# Side-chain changes in a nanobody modelled against a c-type cytochrome

The target is a c-type cytochrome from Erythrobacteraceae, possibly a single domain of the protein.

Target sequence: MKGLIAFAGLASLAAGTAYAVTPDDRVAAGQKVFEAKCALCHAKVGTGTMMLARRLGEADAMLANRKDLDPSYVEAVVRHGIGSMPAITRVEVSDEQLGQIAAYLTRNNPEEK

Starting nanobody (the binder), numbered sequentially rather than by an antibody scheme: QVQLQESGGGLVQAGGSLRLSCTVSGRSFRFGTIGWFRQAAGKGREFVAAMEPAFGITYHTDSVKGRFTISKDSAKNTMYLQMNSLKPEDTAVYYCAHQPPLSNPRGPENYDNWGQGTQVTVSS

Predicted structure:
């Protein structure tokens, strides 16, 4: 029954484009988690931003504006801490939320060759 | 695979200055730590200085503190070791190396990838 198979196949696709989670959706979720969990220290006015400015200069102090962070390294640093930044547990920030934060913080990275 | 290339070594008189460069393959420059080690003839590799370049955290051994400065140029994936007030005991082959995140930066055993080395000779 050749016509029925064709309609069944087209009917499965006839709903148009399905909405899927996009990279922009993951970045937007990451921004929300970053603002809720990280921004006390890493927003424009915060101890983390001040310490980064001292070490790196003002241009590299705002994590949200960086173009040179690695997503897996962001995840590792959040879990283990680095310098004066304490480790952040899975109770406070889940693995999914951490991946979203990493996507947000690396959204401005240049395209890799 | 992380690739590292040192340059800038040479012969210099005591009290002089030299700047070493370490160029690191792209993605690896953005994570972990880049360290400088040196090896004098007949000796093991000793820690000199290191930097975690994403967040600017630096480390120095006591004998070079105040004389050697570590810095970076992230656009060039390059780490620098500025060596001032050089002494004959600073004579060695200098190596840069890369380690994965969150290891002790002072131990040579904690570094996975090494450059080929550059000779620094300080004459009296």
């Amino acid at each position: 029954m050749k016509g029925l198979i064709a309609f069944a196949g087209l009917a499965s696709l006839a709903a148009g484009t399905a909405y899927a989670v996009t990279p922009d959706d993951r970045v937007a979720a990451g921004q929300k988690v970053f603002e809720a969990k990280c921004a006390l220290c890493h927003a424009k006015v915060g101890t983390g931003t001040m310490m980064l400015a001292r070490r790196l200069g003002e241009a590299d102090a705002m994590l949200a504006n960086r173009k040179d962070l690695d997503p897996s390294y962001v995840e590792a640093v959040v879990r283990h801490g680095i310098g004066s930044m304490p480790a952040i547990t899975r109770v406070e920030v889940s693995d999914e939320q951490l991946g979203q934060i990493a996507a947000y913080l690396t959204r401005n990275n240049p395209e890799e060759k | 695979q992380v690739q590292l290339q040192e340059s800038g070594g040479g012969l210099v008189q005591a009290g002089g200055s030299l700047r070493l460069s370490c160029t690191v393959s792209g993605r690896s420059f953005r994570f972990g730590t880049i360290g400088w080690f040196r090896q004098a003839a007949g000796k093991g590799r000793e820690f000199v200085a290191a930097m975690e370049p994403a967040f600017g955290i630096t480390y120095h051994t006591d004998s070079v503190k105040g004389r050697f400065t570590i810095s970076k140029d992230s656009a060039k994936n390059t780490m620098y070791l500025q060596m001032n007030s050089l002494k004959p005991e600073d004579t060695a082959v200098y190596y840069c190396a890369h380690q994965p995140p969150l290891s002790n930066p002072r131990g040579p055993e904690n570094y996975d990838n090494w450059g080929q080395g550059t000779q620094v000779t300080v004459s009296s």

All structures and all shifts in binding described here are computed predictions, not measurements.

## 1. Ile57Leu

The binder's Ile57, in CDR2, rests against Arg55 and Ile82 of the target. Changing it to leucine is expected to enhance affinity, and this variant becomes the best design so far.

Leu57 keeps both partners and also reaches the target's Gly83, while the binder's Leu102 gains contact with target Val77 and Ile82. Leucine branches one carbon farther from the backbone than isoleucine, which may fit the same nonpolar bulk more closely to this loop of the target.

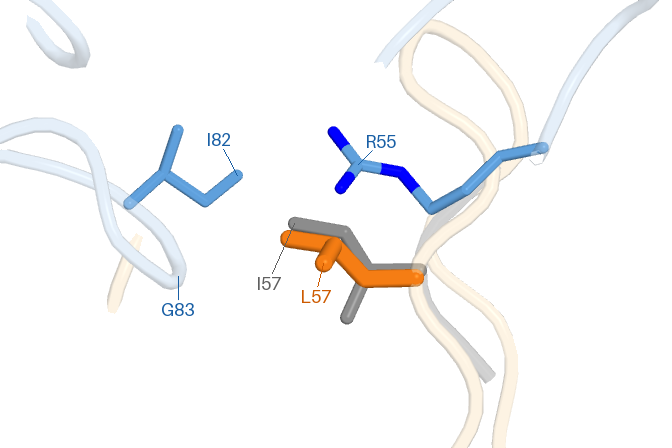
Ile57Leu near Arg55, Ile82 and Gly83, with the old side chain in gray, the new one in orange and target residues in blue. Here and below, any dashes link polar atoms that lie close in one sampled model; some don't hold up in repeat predictions, and the text doesn't count them.

## 2. Phe55Tyr

In CDR2 of the binder, Phe55 lies among the target's Leu52, Leu63, Leu69, Tyr73 and Val77, and its backbone forms a hydrogen bond with target Arg55. With tyrosine here, computed binding goes down sharply, so Phe55 stays.

The variant cannot be placed on the target with confidence, leaving its contacts unknown. Tyrosine adds only a hydroxyl, but burying that group in a largely hydrocarbon pocket would probably be costly.

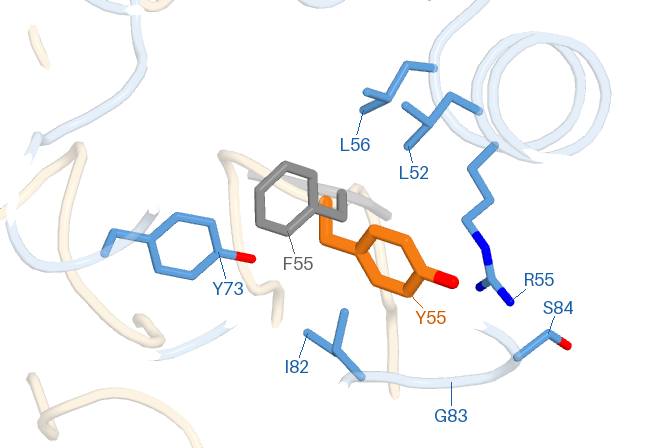
Phe55Tyr with the target's Leu52, Arg55, Leu56, Tyr73 and Ile82.

## 3. Gly32Asp

Gly32, in the binder's CDR1, only grazes the target's Tyr73. The aspartate variant is a much poorer predicted binder and is set aside.

Asp32 finds no lasting partner on the target, so the contacts say little about the cause. A carboxylate may be unwelcome at this spot, or the loop may need the backbone freedom of glycine.

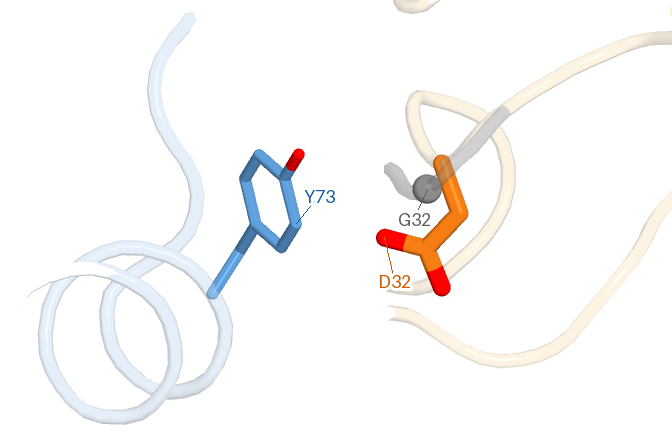
Gly32Asp beside the target's Tyr73.

## 4. Phe31Thr

The neighbouring binder residue, Phe31, leans against Asp70 and Tyr73 of the target. When threonine replaces it, computed binding goes up, and the change is carried forward.

Thr31 touches the same residues, so no new partner accounts for the gain. A compact side chain may simply sit more comfortably than a phenyl ring between a charged aspartate and a tyrosine.

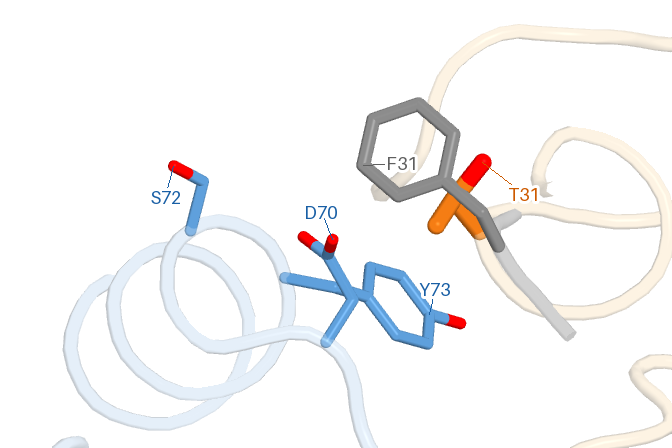
Phe31Thr with the target's Asp70, Ser72 and Tyr73.

## 5. Leu102Pro

In CDR3, the binder's Leu102 covers Ala76, Val77 and His80 along a target helix. The proline variant is a better predicted binder and takes over as the best design so far.

Pro102 retains only His80, although the binder's adjacent Pro101 now meets target Ala76. Proline restricts backbone rotation, and consecutive prolines may hold the loop in a shape suited to the helix. That could outweigh the contacts given up.

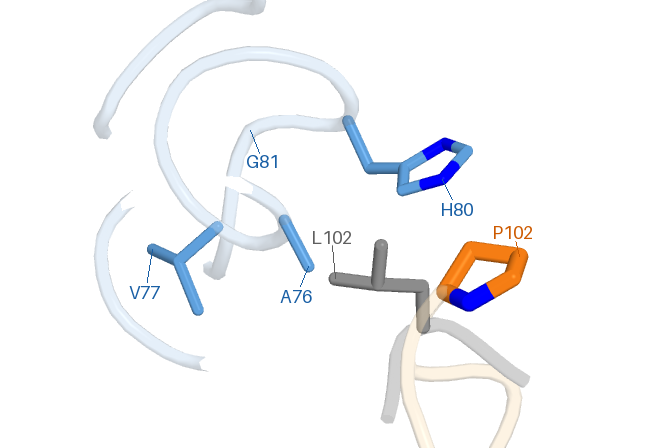
Leu102Pro with the target's Ala76, Val77, His80 and Gly81.

## 6. Arg30Lys

The binder's Arg30, in CDR1, donates a hydrogen bond to the backbone of target Asp68. Lysine leaves predicted affinity essentially unchanged, and arginine is retained.

Lys30 lies against Asp68 and forms a salt bridge with its side chain. One polar interaction seems to substitute for another, suggesting that either long, positive side chain can serve this acidic loop.

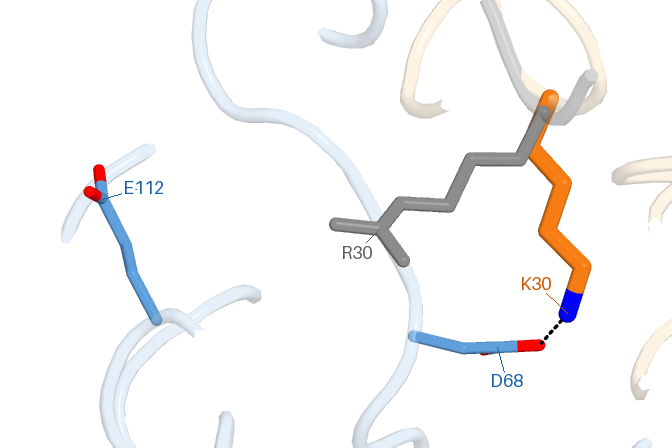
Arg30Lys with the target's Asp68 and Glu112.

## 7. Phe55Ala

This change shortens the binder's Phe55, which contacts target Leu52, Leu63, Leu69, Tyr73 and Val77, to alanine. It is expected to reduce affinity greatly and is not adopted.

The backbone hydrogen bond to target Arg55 survives, but the side-chain packing disappears, and the binder's Thr31 loses target Tyr73. A methyl group presumably leaves the pocket mostly empty, and the hydrogen bond cannot compensate.

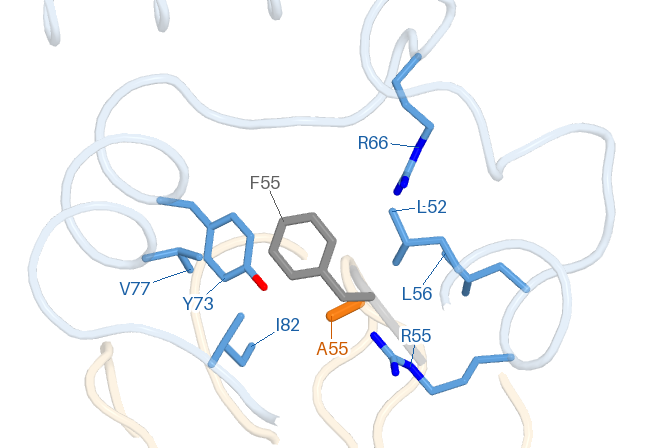
Phe55Ala with the target's Leu52, Arg55, Tyr73, Val77 and Ile82.

## 8. Pro101Asp

Pro101, in the binder's CDR3, sits against the target's Tyr73 and Ala76. Computed binding goes down with aspartate in its place, so the proline is kept.

Asp101 has no consistent hold on the target. The binder's Pro102 shifts from target His80 to Tyr73 and Ile82, and the backbone of binder Gly32 gains a hydrogen bond to Tyr73. The loop appears to settle differently without the ring, and its new interactions evidently do not repay the loss.

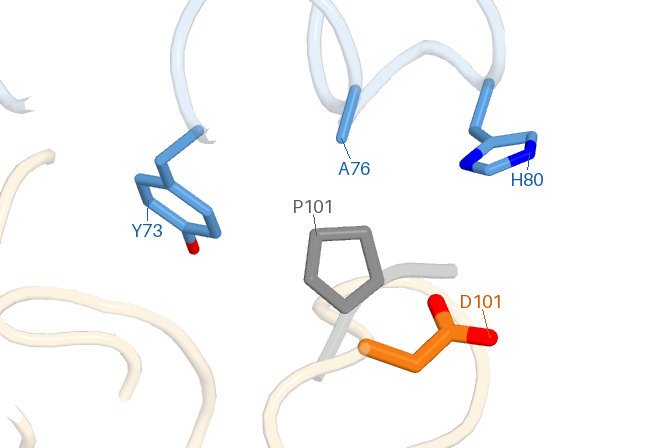
Pro101Asp with the target's Tyr73, Ala76 and His80.

## 9. Pro102Asn

Here asparagine replaces the binder's Pro102, whose partner is the target's His80. The result is a poorer predicted binder, and Pro102 remains.

Asn102 still touches His80 and even forms a hydrogen bond with it. Such a bond must compete with water and may be worth little, while the loop gives up the constraint that proline supplies.

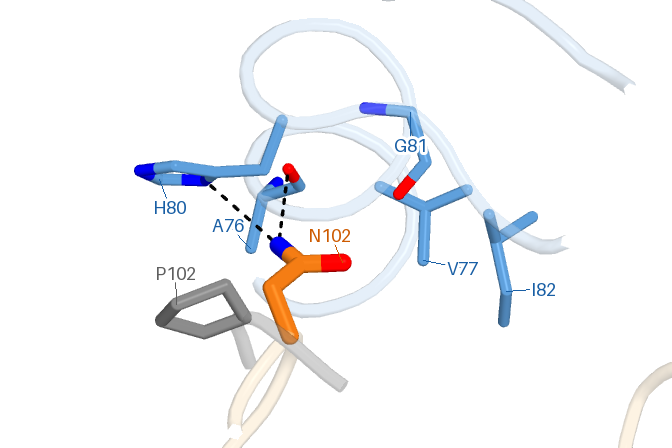
Pro102Asn with the target's Ala76, Val77, His80 and Ile82.

## 10. Thr31Val

The binder's Thr31 contacts target Asp70 and Tyr73, and valine exchanges its hydroxyl for a methyl group. Computed binding stays about level, and the design keeps threonine.

Val31 has the same partners. Since the two side chains are nearly alike in shape, the earlier gain over phenylalanine probably reflects their small, branched form rather than the hydroxyl.

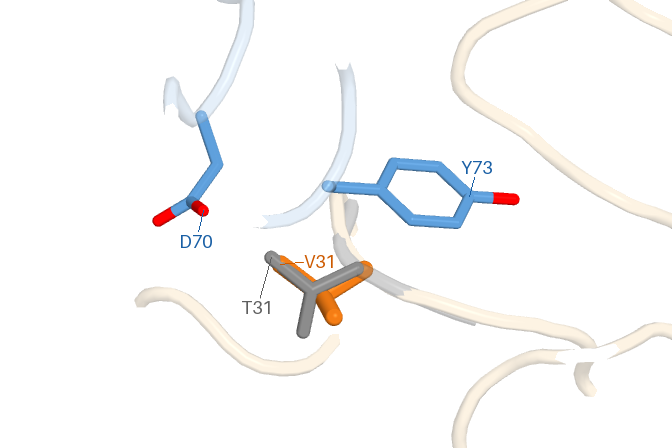
Thr31Val beside the target's Asp70 and Tyr73.

## 11. Phe55Tyr

Tyrosine is tried again at binder position 55, now in the presence of Thr31 and Pro102. Phe55 still contacts target Leu52, Leu63, Leu69, Tyr73 and Val77. The change is expected to reduce affinity severely and is dropped.

Tyr55 keeps the backbone bond to target Arg55 and lies against Leu52, Arg55 and Ile82, away from the rest of the pocket. The binder's Glu52 no longer presses against target Tyr73, and its Leu57 loses Gly83, although its Arg27 reaches Glu112. The hydroxyl seems to keep the ring from seating as phenylalanine does.

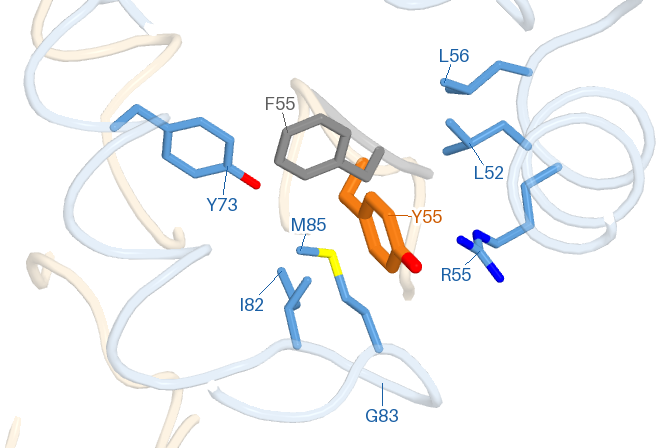
Phe55Tyr with the target's Leu52, Arg55, Tyr73, Ile82 and Met85.

## 12. Arg27Tyr

In CDR1, the binder's Arg27 forms a salt bridge with the target's Asp70. Tyrosine makes a poorer predicted binder, so arginine stays.

Tyr27 merely brushes target Asp70 and Glu112. Both are acidic, and a neutral ring cannot pair with them as a positive side chain can, which is the likely cause of the decline.

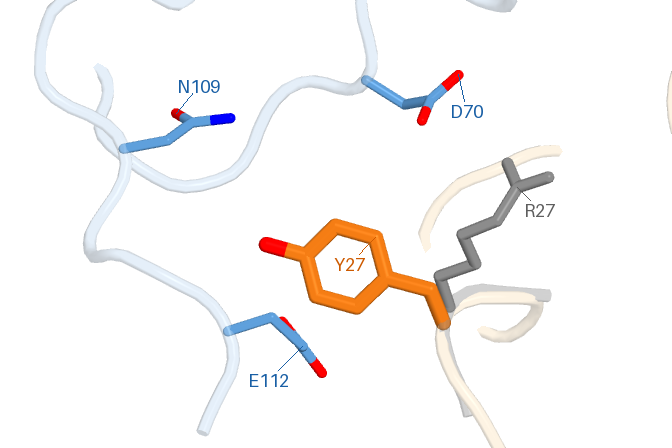
Arg27Tyr with the target's Asp70, Asn109 and Glu112.

## 13. Phe55Leu

Leucine takes the place of the binder's Phe55 amid target Leu52, Leu63, Leu69, Tyr73 and Val77. Computed binding goes down steeply, and the variant is discarded.

Leu55 holds the backbone bond to target Arg55 and touches Leu52, Tyr73 and Ile82, but misses Leu63, Leu69 and Val77. Elsewhere on the binder, Thr31 and Leu57 lose target Tyr73 and Gly83 respectively, while Arg27 gains Glu112. Being nonpolar is apparently insufficient without the reach and flat shape of a phenyl ring.

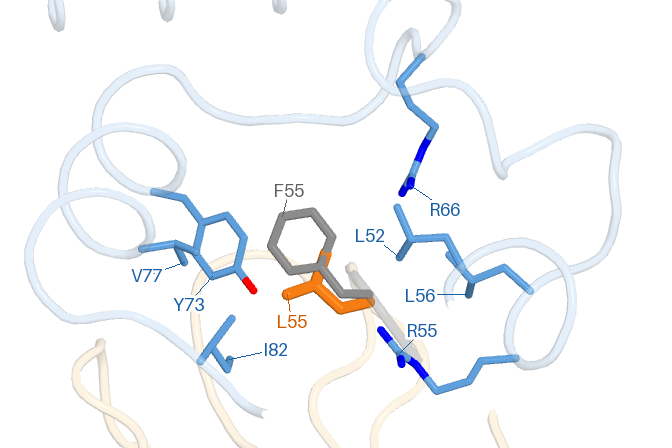
Phe55Leu with the target's Leu52, Arg55, Tyr73, Val77 and Ile82.

## 14. Pro102Val

The binder's Pro102, against target His80, is changed to valine, a nonpolar residue of similar size. This is expected to reduce affinity and is not carried forward.

Val102 preserves the His80 contact, and the binder's Arg27 picks up target Glu112, so the contacts do not explain the loss. With leucine, asparagine and valine all trailing proline, backbone restraint is the most plausible common factor.

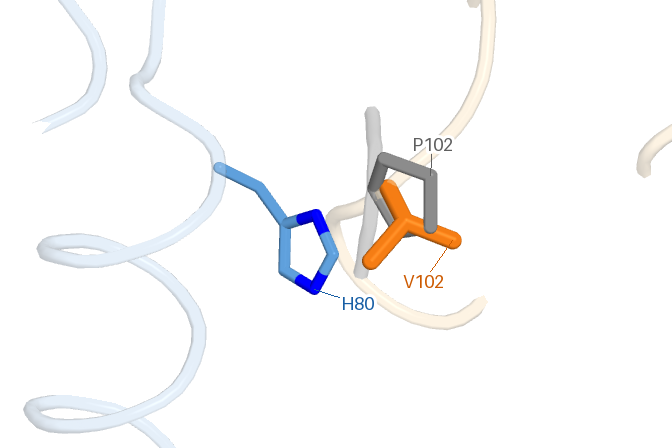
Pro102Val beside the target's His80.

## 15. Gly56Glu

Gly56, in the binder's CDR2, makes only glancing contact with the target's Arg55 and Leu56. The glutamate variant is a far poorer predicted binder, and glycine is retained.

Glu56 lies against target Leu56, with no salt bridge to Arg55. Its binder neighbours both give ground: Phe55 loses target Leu63 and Tyr73, and Leu57 loses Gly83. A side chain here probably distorts or displaces the turn that presents them.

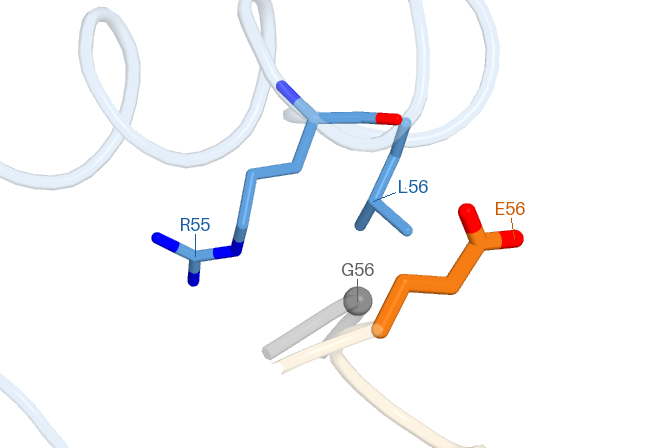
Gly56Glu with the target's Arg55 and Leu56.

## 16. Phe55Lys

This variant puts lysine where the binder's Phe55 meets target Leu52, Leu63, Leu69, Tyr73 and Val77. Computed binding goes down by a wide margin, and Phe55 is kept.

No reliable bound arrangement emerges, so contacts cannot be assigned. A positive charge would probably be hard to bury among these side chains, particularly near the target's own positive Arg55.

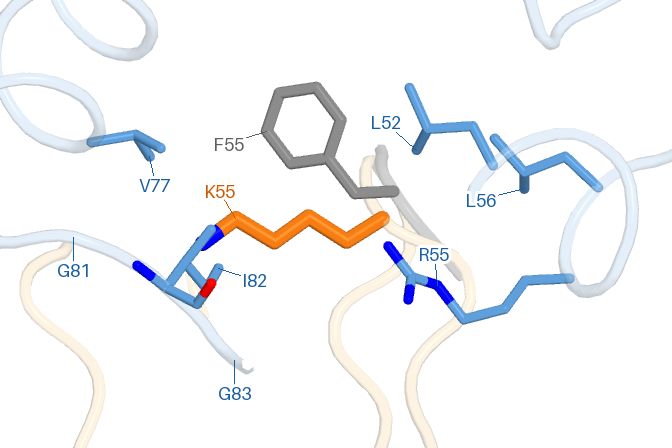
Phe55Lys, laid onto the earlier design's pose, with the target's Leu52, Arg55, Leu56, Val77 and Ile82.

## 17. Phe55Ser

Serine is substituted for the binder's Phe55, whose ring spans the pocket from target Leu52 to Val77. The change is expected to reduce affinity substantially and is left behind.

Ser55 retains only the backbone bond to target Arg55. The binder's Thr31, Glu52 and Leu57 also part from target Tyr73, Ile82 and Gly83, respectively. As with alanine, an unfilled pocket seems to loosen the surrounding interface.

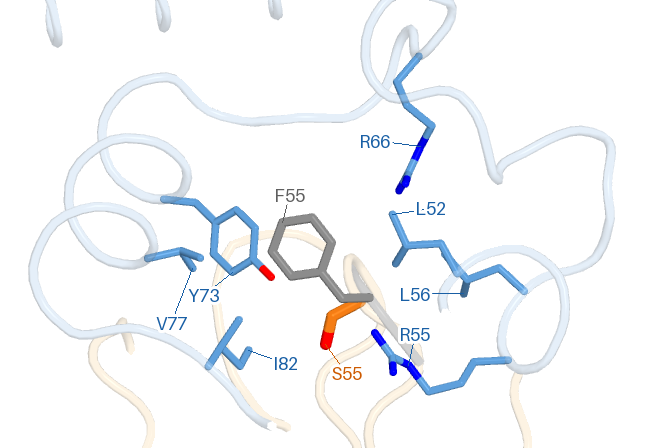
Phe55Ser with the target's Leu52, Arg55, Tyr73, Val77 and Ile82.

## 18. Pro53Tyr

The binder's Pro53, in CDR2, lightly touches the target's Leu56. With tyrosine, the design is a much poorer predicted binder, so proline stays.

Tyr53 makes no persistent contact with the target, and in CDR3 the binder's Pro101 and Pro102 lose target Ala76 and His80. Such distant effects suggest that losing proline, or adding a bulky ring, alters how the whole binding surface sits.

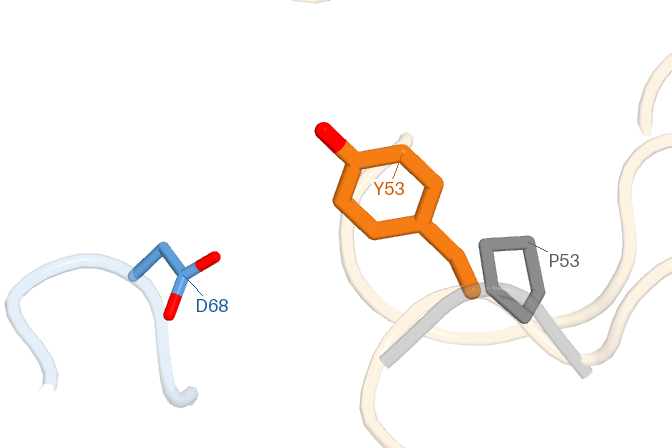
Pro53Tyr with the target's Asp68.

## The resulting design

The best design overall combines Ile57Leu, Phe31Thr and Leu102Pro. It is a far better predicted binder than the starting nanobody, and its interface is modelled with confidence.

Final sequence: QVQLQESGGGLVQAGGSLRLSCTVSGRSFRTGTIGWFRQAAGKGREFVAAMEPAFGLTYHTDSVKGRFTISKDSAKNTMYLQMNSLKPEDTAVYYCAHQPPPSNPRGPENYDNWGQGTQVTVSS

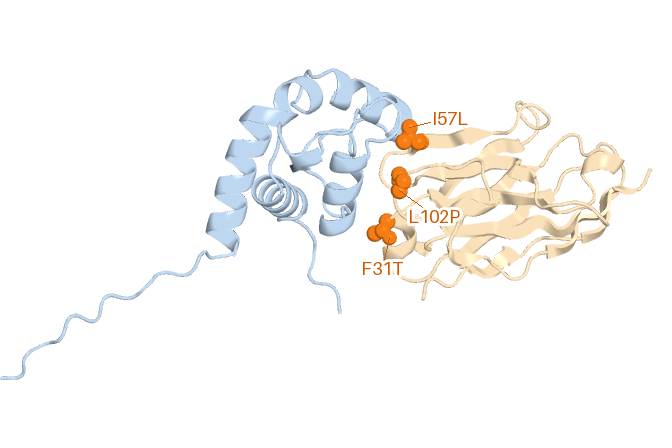
The whole final complex, with the target in pale blue, the binder in pale orange and the side chains that differ from the start as orange spheres.

## What this target wants from a binder

Above all, the predictions favor phenylalanine at binder position 55, filling the pocket formed by target Leu52, Leu63, Leu69, Tyr73 and Val77. Smaller, aliphatic, hydroxyl-bearing and charged replacements all lower computed binding sharply. Beside it, leucine is preferred to isoleucine at position 57, against target Arg55, Ile82 and Gly83. The binder's Glu52 and Ala54 add hydrogen bonds to target Tyr73 and, through the backbone, Arg66, though neither position is varied here.

In CDR1, the predictions favor positive side chains facing the target's acidic loop: arginine at 27 for Asp70, and arginine or lysine at 30 for Asp68. Position 31 does best with a small branched residue, threonine or valine. In CDR3, prolines at 101 and 102 suit the target helix carrying Tyr73, Ala76 and His80.

The predictions argue against placing acidic side chains at the binder's Gly32 and Gly56 or a bulky ring at Pro53. These residues hardly touch the target, yet probably shape the loops that do. An added contact or hydrogen bond is not, by itself, a reason to expect higher affinity.